Side-chain replacements in a minibinder against an excisionase-family DNA binding domain

The target was a DNA binding domain of the excisionase family, from Eubacteriales.

Target sequence: MAGIPRMRTIQQCAAYFKEQDPGTSVGEWCIRQMVNQGEIPVVRSGRKILVNLDTLIEYLSGEETEVGKHDNECTAEMGNN

Starting minibinder sequence: SMRELLERKFKRVMGKYANLIERALEDVFNNPGQFPKTMDRLYVLSTEILEKNGMEEREDEFEEVMMEIQKYMKSLQ

Here is the predicted structure of the unmutated complex.
Amino acid sequence: MAGIPRMRTIQQCAAYFKEQDPGTSVGEWCIRQMVNQGEIPVVRSGRKILVNLDTLIEYLSGEETEVGKHDNECTAEMGNN
Amino acid sequence: SMRELLERKFKRVMGKYANLIERALEDVFNNPGQFPKTMDRLYVLSTEILEKNGMEEREDEFEEVMMEIQKYMKSLQ
């Protein structure tokens, strides 16, 4: 089924990851930074930012990016070695 | 110092609720090895306070100060 997209707020996305992996480093601030830097697409509805949860999952688990996704998907951790 | 400046800016955004986030704010600076999680904790707690108390108009300034703190902390690495 080409299903209805799972559009979620940043808070809801973070809660989903926490539920699946209680030790996750992918929290609200991390996701907010991905949005602010244009790393994932969003839909704005008034003041609300909605993220396609499935696109976010794909970005975090399978896509290669210049930012070294396998160790860390959060750009807030872009320190040196 | 830059830390004192940033802490003052952050507490000004939170207004009379600054004491509620003080420990979370100090943890960001005092525990740099836990940086992603300390920032997340501070972010979540602060946004809850702003929303519960009708201070949503401060969210832009709040996010700016969060970005300044992040930039400062990364500069120490």
């Amino acid at each position: 089924m080409a299903g209805i997209p799972r559009m979620r707020t940043i808070q809801q996305c973070a809660a989903y990851f926490k539920e699946q992996d209680p030790g996750t480093s992918v929290g609200e601030w991390c996701i907010r930074q991905m949005v602010n830097q244009g790393e994932i697409p969003v839909v704005r509805s008034g003041r609300k930012i909605l993220v396609n949860l499935d696109t976010l999952i794909e970005y975090l688990s399978g896509e290669e990016t210049e930012v070294g996704k396998h160790d860390n998907e959060c750009t807030a951790e872009m320190g040196n070695n | 110092s830059m830390r004192e400046l940033l802490e003052r800016k952050f507490k000004r955004v939170m207004g009379k609720y600054a004491n509620l986030i003080e420990r979370a704010l100090e943890d960001v600076f005092n525990n740099p090895g836990q940086f992603p999680k300390t920032m997340d904790r501070l972010y979540v707690l602060s946004t809850e306070i702003l929303e519960k108390n009708g201070m949503e108009e401060r969210e832009d300034e709040f996010e700016e100060v969060m970005m300044e703190i992040q930039k400062y902390m990364k500069s120490l690495q």

All structures and outcomes described here came from computational predictions of the binding interface, and none was measured.

Round 1 tested Gln70Leu in helix 4 of the binder, where glutamine lay against target Trp29 and hydrogen-bonded to it. The variant's predicted binding was weaker than that of the starting design, which was kept. The leucine variant could not be placed reliably on the target, so a need for polarity here was only an inference.

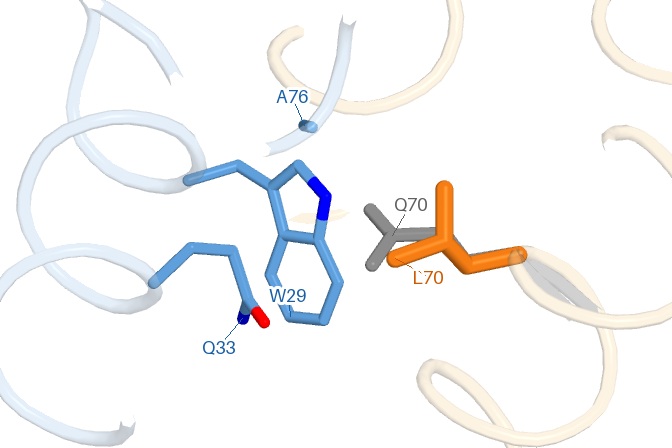
Gln70Leu laid onto the earlier pose near target Trp29, Gln33 and Ala76, with the old side chain gray, the new one orange and target residues blue. Dashes in these pictures mark polar contacts in a single prediction; only those that persist from model to model count as bonds in the text.

Round 2 tested Phe35Leu in binder helix 3, where phenylalanine had no consistent contact with the target. Under this replacement, interaction was predicted to be favoured, and the variant became the best design so far. Leucine made no consistent contact either, although a backbone hydrogen bond appeared between binder Glu56 and target Arg47. The effect may have been indirect, since local contacts did not explain it.

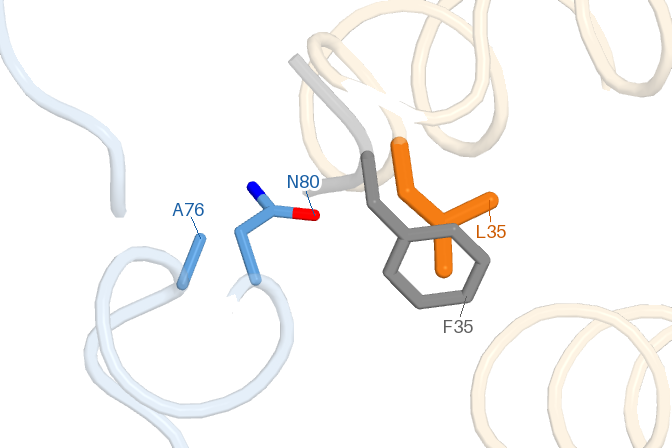
Phe35Leu with target Ala76 and Asn80.

Round 3 added Glu48Arg, replacing a helix 3 glutamate that had no regular partner on the target. Following this replacement, the modelled complex was more stable, and Arg48 was carried forward with Leu35. The arginine rested against target Gln11 and formed a salt bridge with target Glu28, while the bond from binder Glu56 to target Arg47 disappeared. Reversing the charge probably turned a like charge near Glu28 into an attractive one.

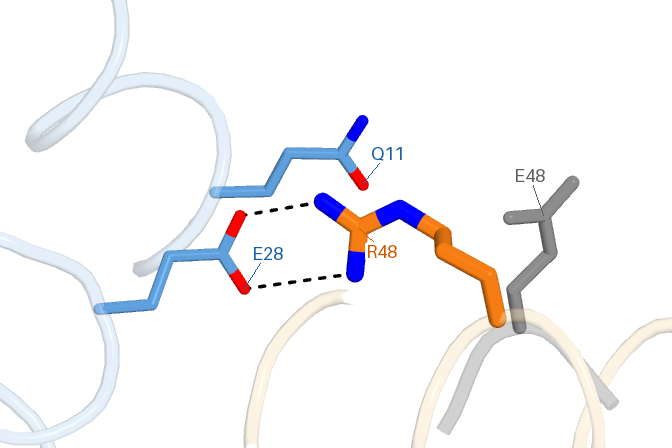
Glu48Arg with target Gln11 and Glu28.

Round 4 tested Met66Ile in helix 4, where methionine lay against target Trp29. With isoleucine, the binder was expected to bind less avidly than the best design so far, and methionine stayed. Isoleucine still touched Trp29, as did binder Asp40 now, but the binder shifted and its Glu63 lost a hydrogen bond to target Asn36. A side chain branched near the backbone probably fitted the ring less easily than flexible methionine.

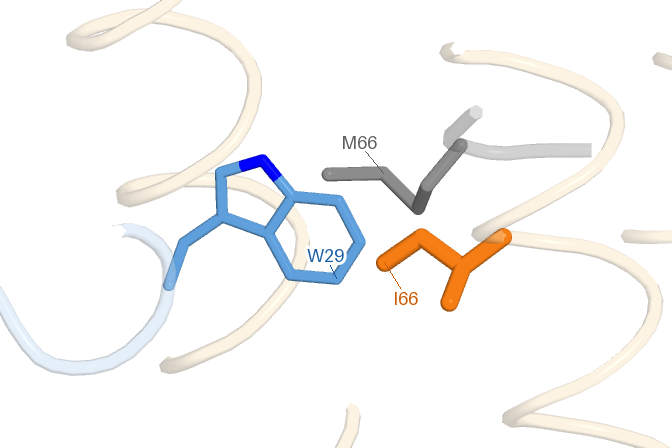
Met66Ile with target Trp29.

Round 5 tested Gln70His. In the best design so far, this glutamine lay against target Trp29 and hydrogen-bonded to both Trp29 and Gln33. The replacement did essentially nothing to predicted binding, and glutamine was retained. Histidine stayed against Trp29 without those hydrogen bonds, the binder moved, and its Glu63 lost the bond to target Asn36. The glutamine's hydrogen bonds therefore seemed dispensable when a polar ring took its place.

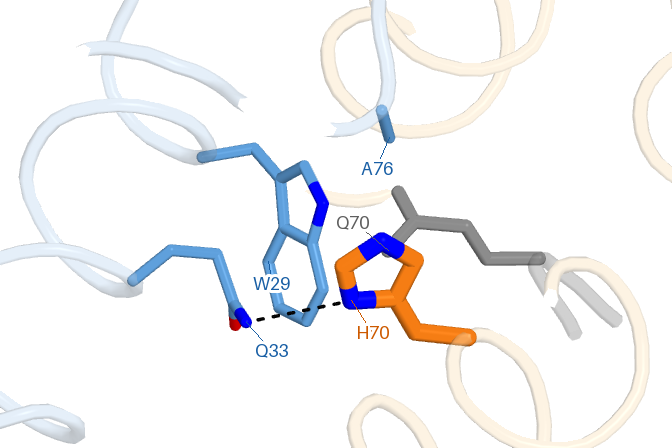
Gln70His with target Trp29, Gln33 and Ala76.

Round 6 tested Met66Arg, again replacing the methionine that met target Trp29. The model suggested that this greatly hindered recognition of the target, and it was not adopted. No dependable bound arrangement emerged, leaving no contacts to read. Plausibly, a positive charge was costly in a spot suited to nonpolar packing, on a face of the target that also carried Arg32.

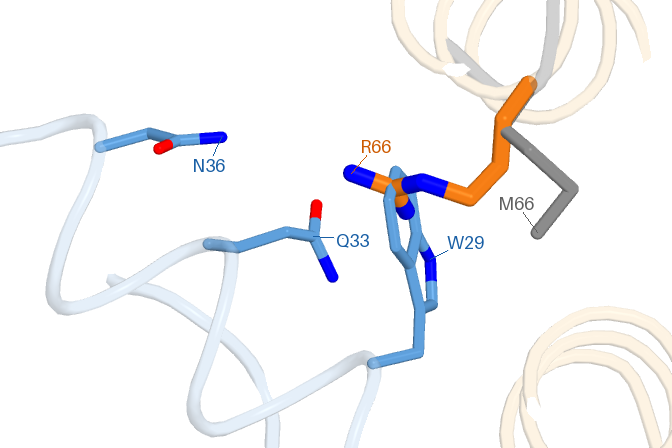
Met66Arg laid onto the earlier pose, with target Trp29, Gln33 and Asn36.

Round 7 tested Arg48Tyr, replacing the arginine that touched target Gln11 and paired with target Glu28. This variant's computed binding was far weaker than that of the best design so far, so arginine remained. Tyrosine found no lasting contact, and the binder changed position. Like the original glutamate, it offered no positive charge to Glu28, which suggested that charge and reach mattered more here than bulk.

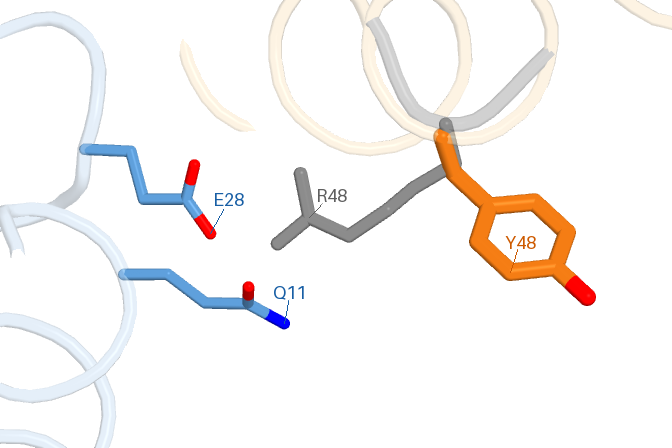
Arg48Tyr with target Gln11 and Glu28.

Round 8 tested Val44Tyr in helix 3, where valine sat against target Glu28. Under this replacement, interaction was predicted to be strongly disfavoured, and valine was kept. Tyrosine only grazed Glu28. Binder Asp40 traded its hydrogen bond to the backbone of target Glu28 for bonds to the backbone of Gly27 and Cys30. Binder Tyr43 also lost its packing against target Arg32, and binder Glu63 its bond to target Asn36. The large ring probably did not fit the valine's space and disturbed the surrounding contacts.

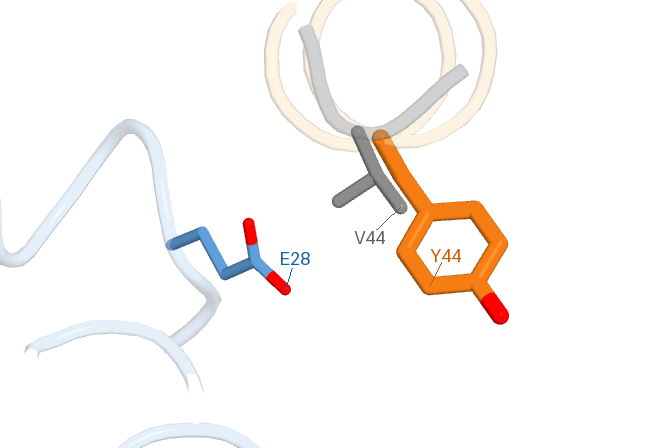
Val44Tyr with target Glu28.

Round 9 tested Glu63Asp in helix 4. The glutamate lay along target Arg32, formed a salt bridge with it and hydrogen-bonded to target Asn36. Following the replacement, the modelled complex was about equally stable, and the best design so far was unchanged. Aspartate preserved the salt bridge and hydrogen bond but not the packing, suggesting that the glutamate's extra length contributed little.

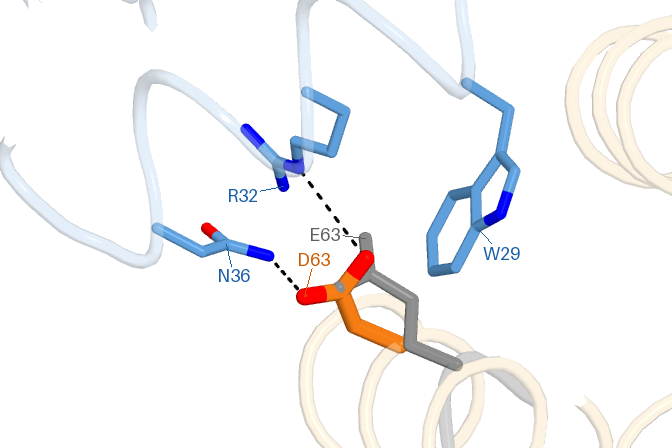
Glu63Asp with target Trp29, Arg32 and Asn36.

Round 10 tested Asp40Glu in helix 3, where aspartate touched target Gly27 and hydrogen-bonded to the backbone of target Glu28 and Trp29. With glutamate, the binder was expected to bind much as before, and aspartate stayed. The same contacts persisted. Backbone NH groups at the start of a helix often welcome a carboxylate, and either acid apparently could reach them on this target.

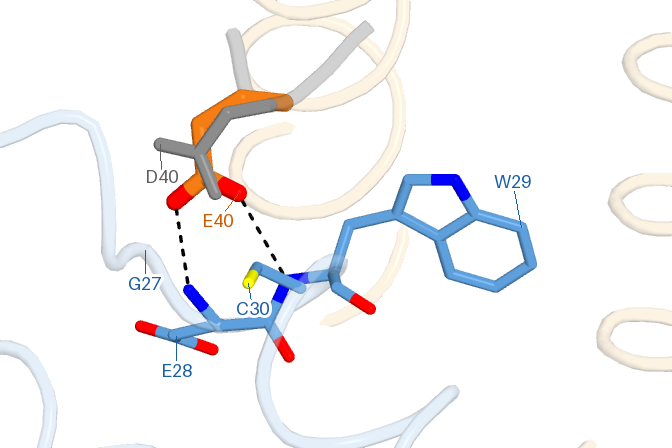
Asp40Glu with target Gly27, Glu28, Trp29 and Cys30.

Round 11 tested Gln70Ile, replacing the glutamine that hydrogen-bonded to target Trp29 and Gln33. Its effect on predicted binding, relative to the best design so far, was a large reduction, and it was dropped. As with leucine, the bound position was uncertain. Since histidine had been tolerated, the site seemed to prefer a flat, polar group to a branched hydrocarbon.

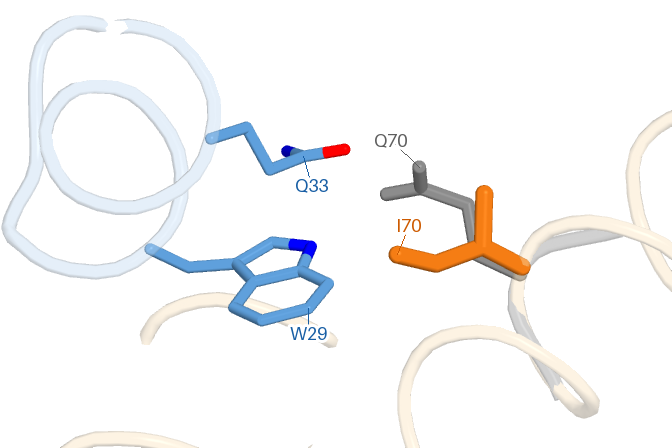
Gln70Ile laid onto the earlier pose, with target Trp29 and Gln33.

Round 12 tested Glu63Phe, replacing the glutamate that paired with target Arg32 and hydrogen-bonded to target Asn36. The model suggested that this enhanced recognition, and Phe63 joined Leu35 and Arg48 in the best design so far. The ring gave up the polar bonds and nestled against target Trp29, Arg32 and Asn36. Aromatic rings can associate with both tryptophan and arginine, and this broader packing probably outweighed the lost salt bridge.

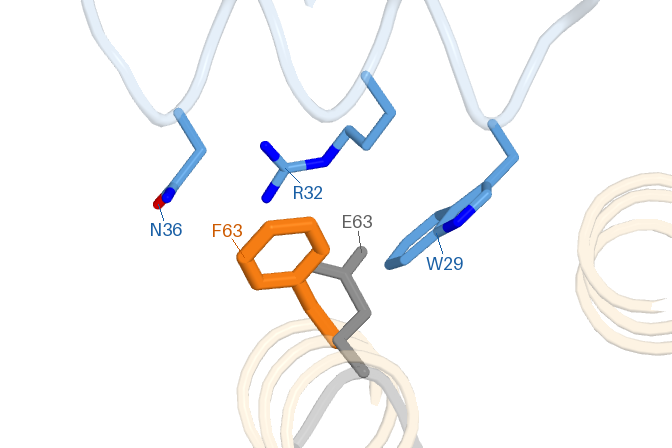
Glu63Phe with target Trp29, Arg32 and Asn36.

Round 13 tested Asp40Ala, at the aspartate that touched target Gly27 and bonded to the backbone of target Glu28 and Trp29. The variant's predicted binding was weaker than that of the best design so far, so aspartate was retained. Alanine merely brushed Trp29 and made none of those hydrogen bonds. Together with the tolerance of glutamate, this pointed to the carboxylate as the useful feature.

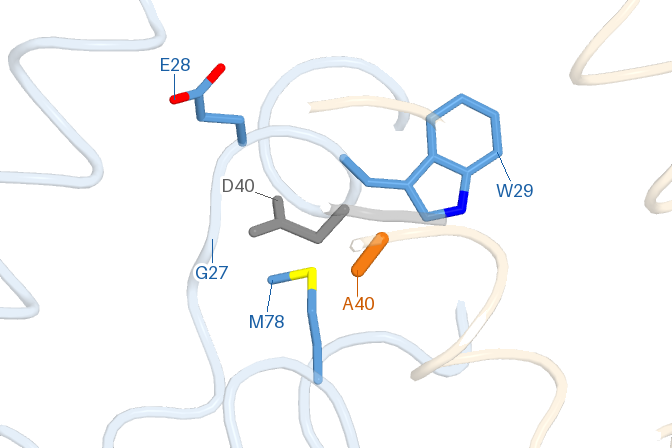
Asp40Ala with target Gly27, Glu28, Trp29 and Met78.

Round 14 tested Asn19Asp in binder helix 2, where asparagine had no sustained contact with the target. Under this replacement, interaction was predicted to be essentially unaffected, and asparagine stayed. Aspartate found no partner either, so the added charge was probably too distant to matter.

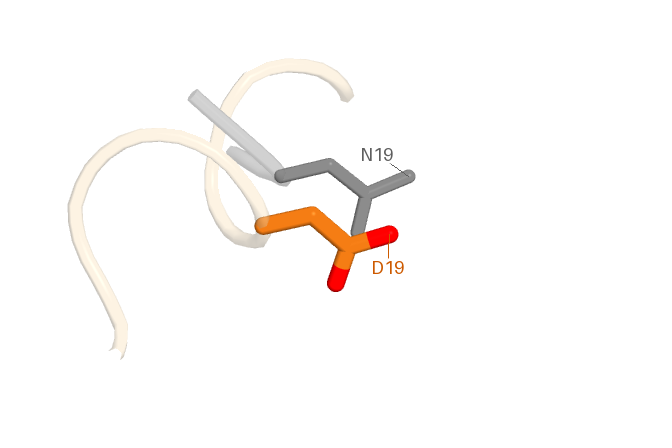
Asn19Asp, with no target residue close enough to be drawn.

Round 15 tested Pro36Ile in helix 3, at a proline with no regular target contact. Following the replacement, the computed complex was about as stable as the best design so far, and proline was kept. Isoleucine made only glancing contact with target Ser25, Cys30, Glu73 and Glu77, probably too little to bury useful surface.

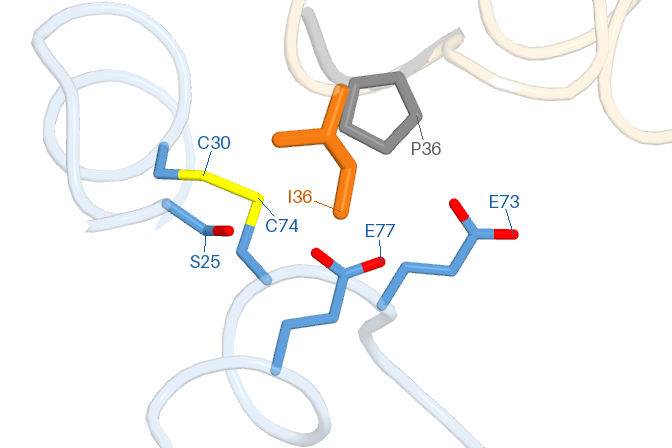
Pro36Ile with target Ser25, Cys30, Glu73, Cys74 and Glu77.

Round 16 tested Phe63His, replacing the ring that lay against target Trp29, Arg32 and Asn36. With histidine, the binder was expected to bind far less avidly, and phenylalanine remained. Histidine touched Arg32 and hydrogen-bonded to it, but lost Trp29 and Asn36. The binder shifted, its Tyr43 gaining a hydrogen bond to target Arg32 and its Glu56 a contact with target Arg47. These additions apparently could not make up for the packing of the larger, nonpolar ring.

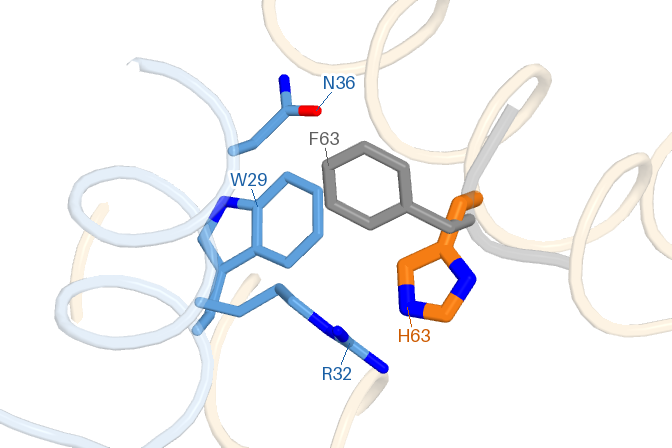
Phe63His with target Trp29, Arg32 and Asn36.

The best design overall was Phe35Leu + Glu48Arg + Glu63Phe. Its predicted binding was far better than that of the starting design, and its interface was modelled with confidence.

Final sequence: SMRELLERKFKRVMGKYANLIERALEDVFNNPGQLPKTMDRLYVLSTRILEKNGMEEREDEFFEVMMEIQKYMKSLQ

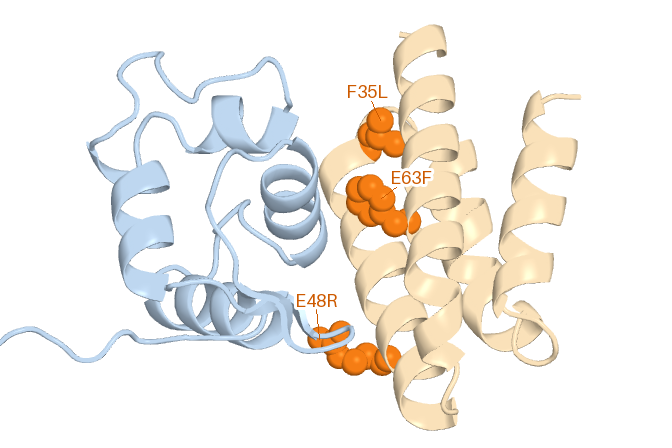
The whole final complex, with the target pale blue, the binder pale orange and the side chains that differ from the start as orange spheres.

Taken together, the predictions favoured a binder whose helices 3 and 4 surrounded target Trp29, using Met39, Tyr43, Phe63, Met66, Met67 and Gln70. At binder position 63 they preferred a nonpolar aromatic ring to an acid or histidine, and in the final design target Arg32 still had a salt bridge, from binder Glu59. Position 66 suited flexible, uncharged methionine, and position 70 polar glutamine or histidine. Binder Met39, Tyr43, Glu59 and Met67 were never varied, so their preferences remained untested.

Around target Glu28, the predictions favoured an acid at binder position 40 to meet the target backbone, compact valine at 44, and arginine at 48 to pair with the negative charge. Leucine at 35 was preferred to phenylalanine for no evident structural reason, while the replacements at 19 and 36 made little difference. The predictions argued against branched hydrocarbons at 66 or 70, a positive charge at 66, tyrosine at 44 or 48, histidine at 63, and removal of the carboxylate at 40.